# Shaping a nanobody against a DUF1488 family protein

The target is a DUF1488 family protein from Caballeronia, or possibly one domain of it. The site combines a helical face with neighbouring strands and loops, where hydrophobic residues lie among charged ones.

Target sequence: MRLATYRLLTPASFDFSYATSPTLPIKVPVPEPQISADKSNLTFILPRRGEPVTCIVSRAALEAYFWLAPNADDARTLTVFRNGFGRILAVAERKLLAHPSTHLELSAPDFAKS

Starting nanobody: QVQLQESGGGLVQAGGSLRLSCAASGNIFLIVSMGWYRQAPGKERELVASIRVGGKTNYADSVKGRFTISRDNAKNTVYLQMNSLKPEDTAVYYCAAGYSLDSDTDLGSVEDADYWGQGTQVTVSS

Co-folded model of the target and the binder:
């Protein structure tokens, strides 16, 4: 029986339900950083060759080491995150080197040593 | 979901200068590196210069001392100042951006670039 006959549509077609996206302009888009509903964390994805790493940076770290005002809105939080991303990335890379993982939490103590 | 828009290309006499700009828009928050590649007719696309979020720069040997890459973080824009231009600098110049974490020479290969601009022509007459 031809189980997948019309699921294997001819070229201009698709089947993203069951396969990785075969053609992107360059690569799979990376999601924007997401601020948690209670505002306590910012979650972002580091797209590595292989398994992506889900990272969480605490608001407390952003306030203590990146000058985020305690009452800053989401747009300001993203701006502060982007401005500090070089330092955040350096800390994340050091932790991943020491303890490889697909999930990483970055808190205020992680930035006290840098 | 990231758009890169180049500007500043054109025709210039040998020994002259041009400044290229590349503005990034969209989901720019996790871009690690931005830079410039170039491609002359019949040649492979090659890295010219790149700049990482921490400020580290890299240059092709053929442009060291003549070209300077810089970044305006507030505008998410990179610039390539090209001085002492030579006819062999004639090419289409492409802005590129990437998320790569795996190289000290970010954007060192075309596979490290996740986004490309449409390109801007630079022509250096002798």
């Amino acid at each position: 029986m031809r189980l997948a006959t019309y699921r294997l549509l001819t070229p201009a077609s698709f089947d993203f339900s069951y396969a990785t996206s075969p053609t992107l302009p360059i690569k799979v888009p990376v999601p924007e950083p997401q601020i948690s509903a209670d505002k306590s964390n910012l979650t972002f994805i580091l797209p590595r060759r292989g398994e992506p790493v889900t990272c969480i940076v605490s608001r407390a770290a952003l306030e203590a080491y990146f000058w985020l005002a305690p009452n800053a809105d989401d747009a300001r939080t993203l701006t502060v995150f982007r401005n500090g991303f070089g330092r955040i990335l350096a800390v994340a890379e050091r932790k991943l080197l020491a303890h490889p993982s697909t999930h990483l939490e970055l808190s205020a103590p992680d930035f006290a040593k840098s | 979901q990231v758009q890169l828009q180049e500007s500043g290309g054109g025709l210039v006499q040998a020994g002259g200068s041009l400044r290229l700009s590349c503005a990034a828009s969209g989901n720019i928050f996790l871009i690690v590196s931005m830079g410039w590649y170039r491609q002359a007719p019949g040649k492979e696309r090659e890295l010219v210069a790149s700049i990482r979020v921490g400020g580290k720069t890299n240059y092709a040997d053929s442009v060291k001392g003549r070209f300077t890459i810089s970044r305006d973080n507030a505008k998410n824009t990179v610039y390539l100042q090209m001085n002492s231009l030579k006819p062999e600098d004639t090419a289409v110049y492409y802005c590129a951006a990437g998320y790569s974490l795996d190289s000290d020479t970010d954007l060192g290969s075309v596979e490290d670039a996740d986004y490309w601009g449409q390109g801007t022509q630079v022509t250096v007459s002798s």

Every structure and binding outcome here is computed, with nothing measured. Residues are numbered sequentially along each chain, not by an antibody scheme. Each step mutates the working design, the best one so far, and is compared with it.

## Step 1

Problem: Is F29->Y in CDR1 a help, a hindrance or neither for predicted binding?

Solution: A severe hindrance. Binder F29 rests against target E32, P33 and L78, and its backbone hydrogen-bonds to target R82. With tyrosine, the binder cannot be placed reliably; perhaps the added hydroxyl finds no room.

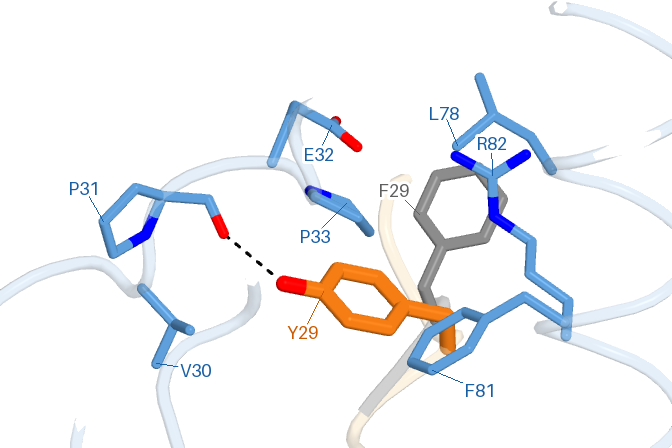
F29->Y, with the old side chain gray, the new one orange, and target residues including E32, P33, L78 and R82 blue. Each close-up shows one of several predicted models, with close polar atoms joined by dashes; some don't hold up in repeat predictions, and the text doesn't count them.

## Step 2

Problem: Does V53->Y in CDR2 weaken or strengthen the modelled association?

Solution: It weakens it greatly. Binder V53 lies against target G86, and tyrosine also reaches F85. However, CDR1 contacts rearrange, and binder F29 loses its hydrogen bond to target R82. The bulky ring may disturb the neighbouring loop's fit.

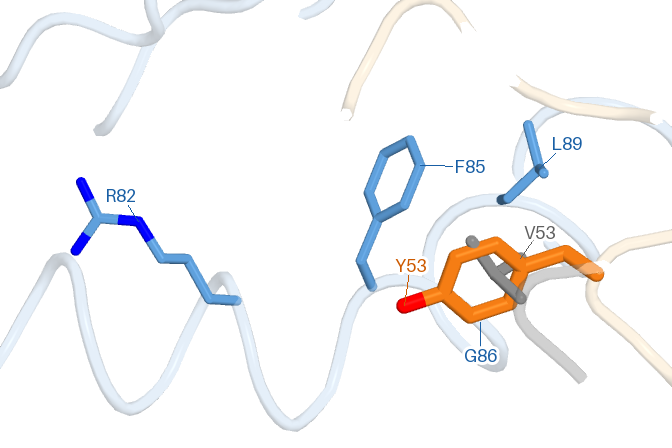
V53->Y beside target R82, F85, G86 and L89.

## Step 3

Problem: Is a variant combining F29->Y in CDR1 with L101->F in CDR3 predicted to be the better binder?

Solution: No, it is predicted far worse. Binder L101 originally touches target L46 and L89, but the variant has no dependable placement. Since F29->Y is damaging alone, we cannot judge its partner from this pair.

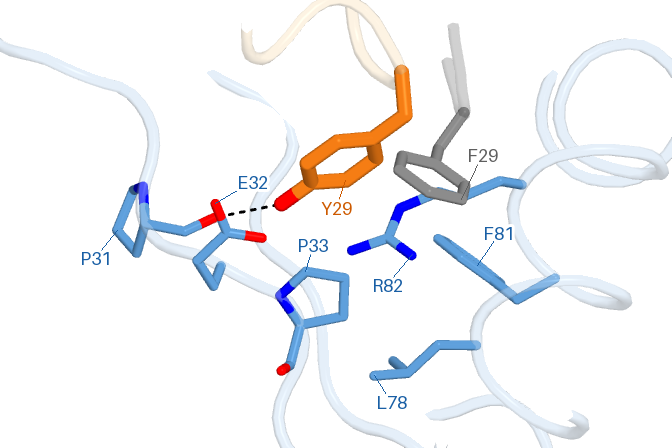
The F29->Y mutation of this pair, near target E32, P33, L78 and R82.

## Step 4

Problem: Is V53->F in CDR2 tolerated without loss of predicted affinity?

Solution: No, much is lost, and no convincing complex emerges. Both aromatic replacements fare badly, suggesting that the spot against target G86 suits a compact side chain.

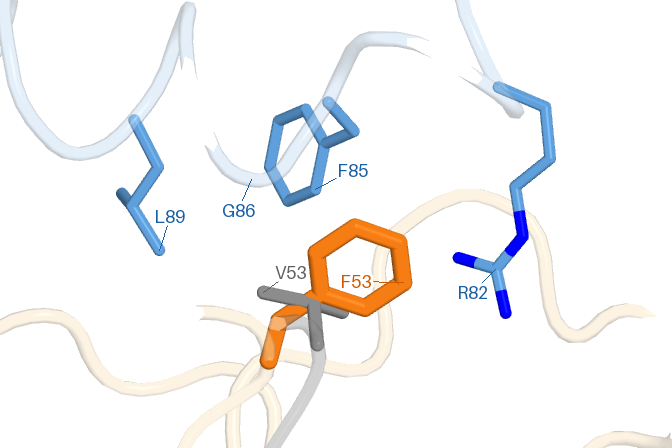
V53->F with target R82, F85, G86 and L89.

## Step 5

Problem: Does I31->D in CDR1 enhance computed affinity over the working design?

Solution: No, it diminishes it sharply. Binder I31 hydrogen-bonds to target R82 through its backbone, while the variant's position is uncertain. Aspartate might seem a good match for arginine, but burying its charge near hydrophobic target F85 and L89 could be costly.

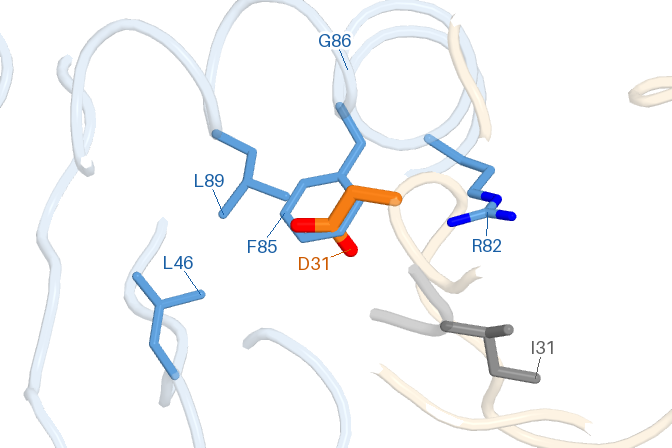
I31->D laid onto the earlier design's pose, near target R82, F85 and L89.

## Step 6

Problem: May I ask whether D114->S in CDR3 reduces the binder's predicted hold?

Solution: Yes, the hold is reduced. Binder D114 forms a salt bridge with target K27, whereas serine finds no lasting partner. The binder shifts, and its F29 leaves target L78. The charge may help set the orientation.

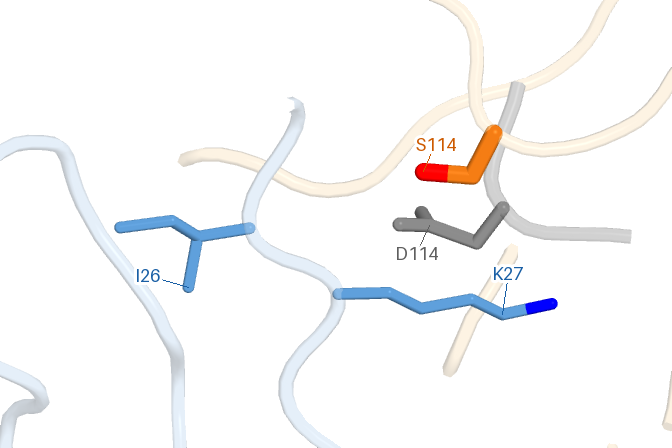
D114->S beside target I26 and K27.

## Step 7

Problem: What is your verdict on F29->Q in CDR1: help, hindrance or neither for predicted binding?

Solution: Neither, really, so F29 stays. Glutamine gives up target E32 and L78, but keeps P33 and the backbone hydrogen bond to R82, which it also leans against. An aromatic ring seems dispensable here.

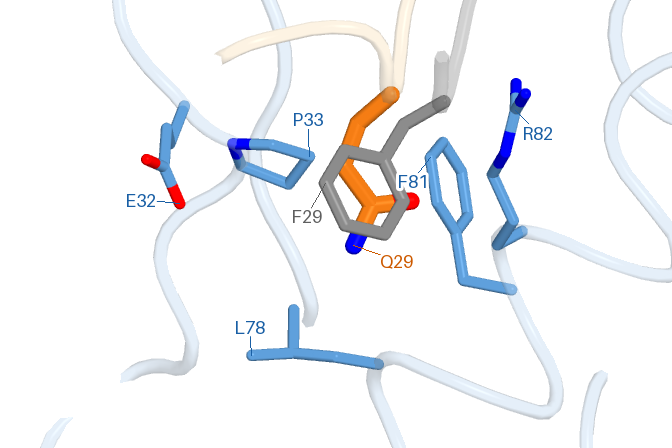
F29->Q among target E32, P33, L78 and R82.

## Step 8

Problem: Does L101->F in CDR3, on its own, weaken or strengthen the modelled association?

Solution: It strengthens it, and F101 enters the working design. Phenylalanine keeps leucine's contacts with target L46 and L89 and adds R48 and E93. The larger ring probably fills the space between strand and helix more fully, a benefit hidden in step 3.

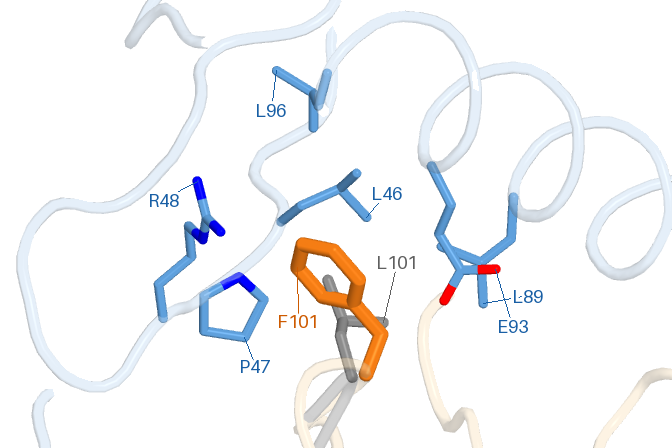
L101->F with target L46, R48, L89 and E93.

## Step 9

Problem: Is the variant with G54->Q in CDR2 predicted to be the better binder?

Solution: No, it is predicted comparable, and the working design stands. Glycine has no stable contact, whereas glutamine meets target G86 and L89 and hydrogen-bonds to E93 as the binder shifts. These extra contacts bring no evident gain.

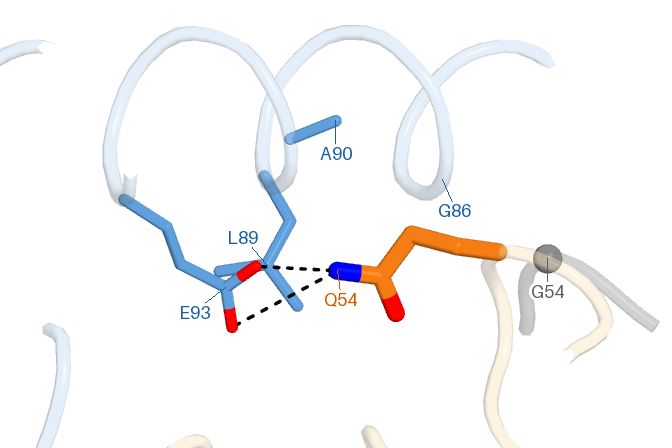
G54->Q near target G86, L89, A90 and E93.

## Step 10

Problem: Is D112->G in CDR3 tolerated without loss of predicted affinity?

Solution: Yes, it is about unchanged, though the mutation is not kept. The salt bridge to target R49 disappears and the binder moves, with glycine making no lasting contact. That charge pair apparently contributes little overall.

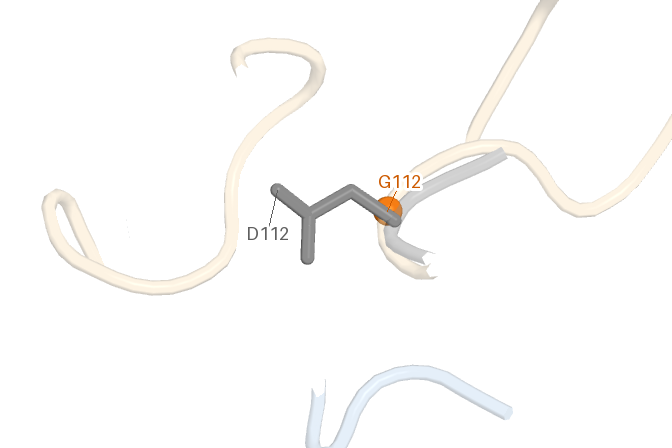
D112->G, with the old binder laid onto the new pose and no target residue close enough to draw.

## Step 11

Problem: Does N27->R in CDR1 enhance computed affinity over the working design?

Solution: No, it is greatly diminished. Binder N27 hydrogen-bonds to the backbone of target V30 and touches E32. Despite that nearby acid, arginine yields no trustworthy complex. It may be too long to reproduce asparagine's bond.

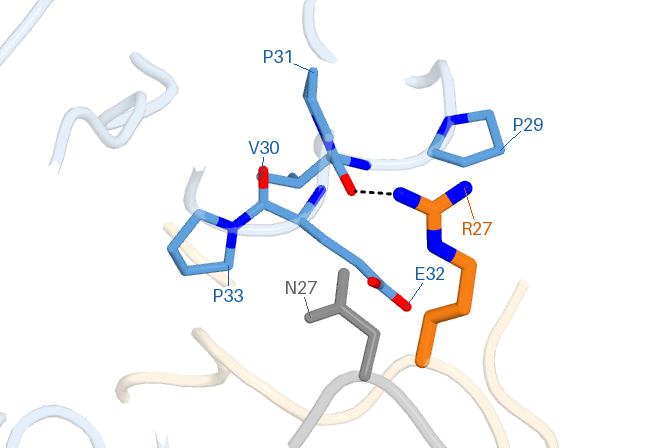
N27->R beside target V30, P31 and E32.

## Step 12

Problem: If you don't mind my asking, do G54->Q in CDR2 and S100->M in CDR3 together reduce the predicted hold?

Solution: No, it becomes firmer, and both are carried forward. Neither original residue has a steady partner. Binder Q54 now makes the contacts seen in step 9, and M100 lies against target P47 and R48. The binder shifts, and its F101 gains contact with target V53 and a backbone-to-backbone hydrogen bond with target P47. Since G54->Q alone is neutral, methionine probably matters, although it may need the glutamine.

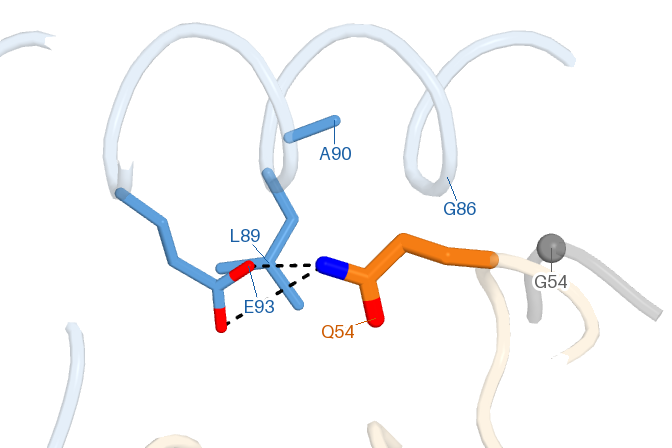
The G54->Q mutation of this pair, with target G86, L89 and E93.

## Step 13

Problem: Is the reversal F101->L in CDR3 a help, a hindrance or neither for predicted binding?

Solution: A hindrance. Binder F101 now spans target L46, P47, R48, V53, L89, E93 and L96, while leucine only grazes R49. Binder D102 also loses its contacts with target R48 and R49, so the ring seems to anchor this stretch of loop.

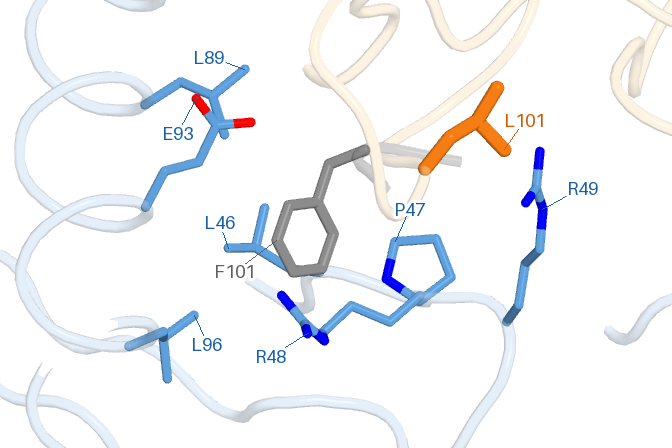
F101->L among target L46, P47, R48, R49 and L89.

## Step 14

Problem: Does D102->F in CDR3 weaken or strengthen the modelled association?

Solution: It weakens it. Aspartate touches target R48 and hydrogen-bonds to the backbone of R49. Phenylalanine's ring cannot make that bond and meets target E93 instead. Binder M100 and F101 lose contacts too, including the backbone bond to target P47, suggesting that these neighbours support one another.

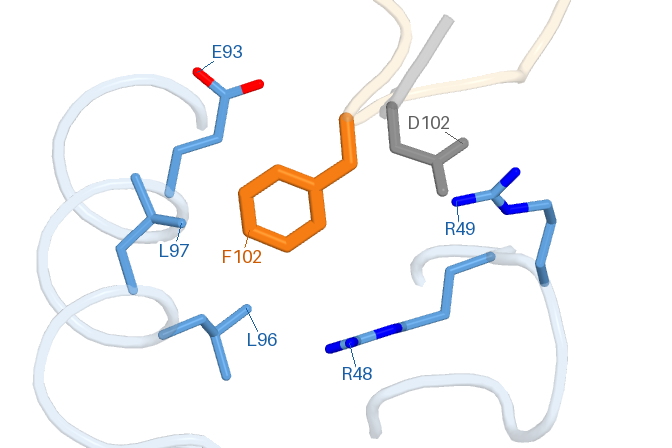
D102->F with target R48, R49 and E93.

## Step 15

Problem: Is the variant with L30->T in CDR1 predicted to be the better binder?

Solution: Yes, it is predicted better, and T30 joins the working design. Threonine lets go of target V30 and P33 but keeps F44, F81 and F85. Binder F29 now reaches target F81, and binder M100 reaches target R49. A shorter branched side chain may let the loop settle more comfortably on this aromatic patch.

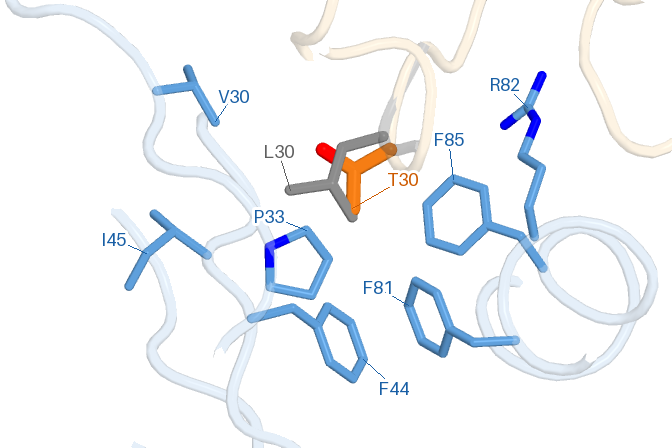
L30->T beside target F44, F81 and F85.

## Step 16

Problem: Is N27->D in CDR1 tolerated without loss of predicted affinity?

Solution: No, it falls. Aspartate resembles asparagine in shape, but its side chain cannot donate a hydrogen bond. The link to the backbone of target V30 vanishes, and a negative charge now sits near target E32, probably repelling it.

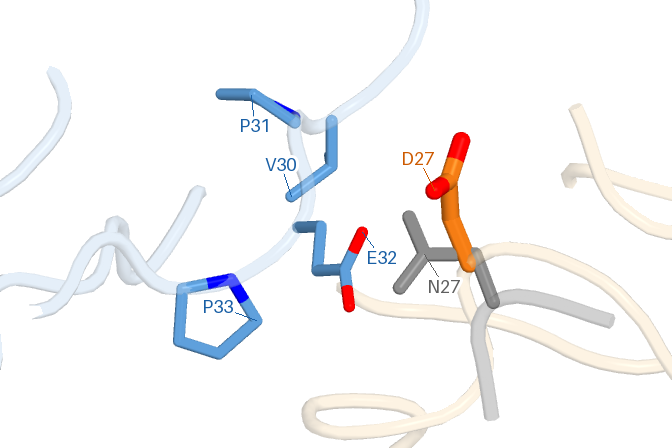
N27->D near target V30 and E32.

## Step 17

Problem: Does T30->G in CDR1 enhance computed affinity over the working design?

Solution: No, it drops steeply. Where threonine contacts target F44, F81 and F85, glycine merely brushes F85. The binder shifts, its N27 and F29 leaving target E32 and its I28 no longer resting on target R82. Glycine probably leaves a gap and loosens the loop.

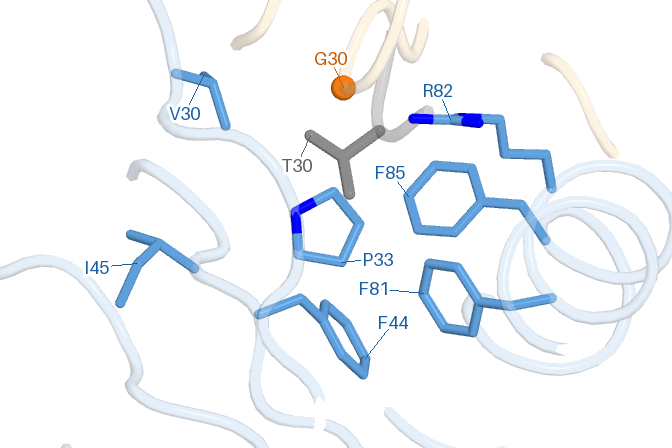
T30->G with target F44, F81 and F85.

## Step 18

Problem: Might I ask whether D104->G in CDR3 reduces the predicted hold?

Solution: No, it is essentially unaffected, and D104 stays. Glycine loses the salt bridge to target R49 and gains no steady contact. Binder D102 and D112 also engage that arginine, which may make this bridge redundant.

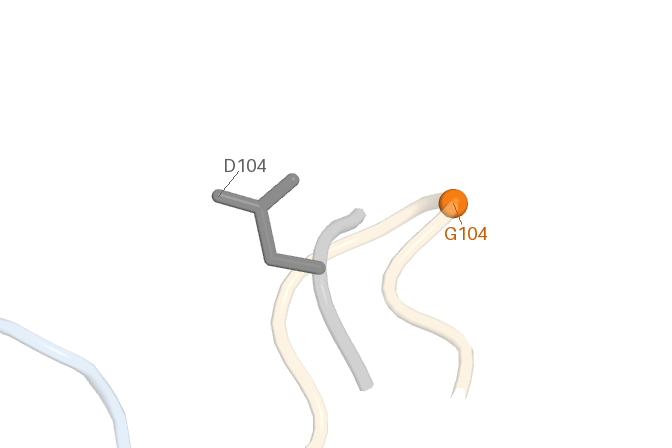
D104->G, with the old binder laid onto the new pose and no target residue near enough to show.

## What the target wants

The best design carries L30->T, G54->Q, S100->M and L101->F. It is predicted to bind far better than the starting nanobody, with a confidently modelled interface.

Final sequence: QVQLQESGGGLVQAGGSLRLSCAASGNIFTIVSMGWYRQAPGKERELVASIRVQGKTNYADSVKGRFTISRDNAKNTVYLQMNSLKPEDTAVYYCAAGYMFDSDTDLGSVEDADYWGQGTQVTVSS

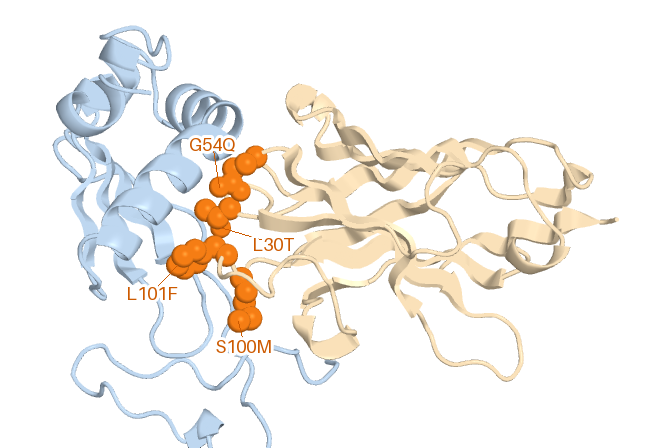
The whole final complex, with the target pale blue, the binder pale orange and side chains that differ from the start as orange spheres.

The predictions favor a close fit in CDR1. Binder position 27 wants a short, neutral hydrogen-bond donor for the backbone of target V30. Binder position 30 wants a compact side chain such as threonine against target F44, F81 and F85, while the surrounding backbone bonds to target R82. Phenylalanine or glutamine serves at binder position 29.

In CDR3, they favor an aromatic ring at 101 between target L46 and L89, with aspartate at 102 bonding to the backbone of target R49. Binder M100 and Q54 are favored as a pair. Binder D114 is worth keeping, whereas D104 and D112 each appear individually dispensable.

On the binder, the predictions advise against tyrosine at 29, aromatic rings at 53 or 102, arginine or aspartate at 27, aspartate at 31 and glycine at 30.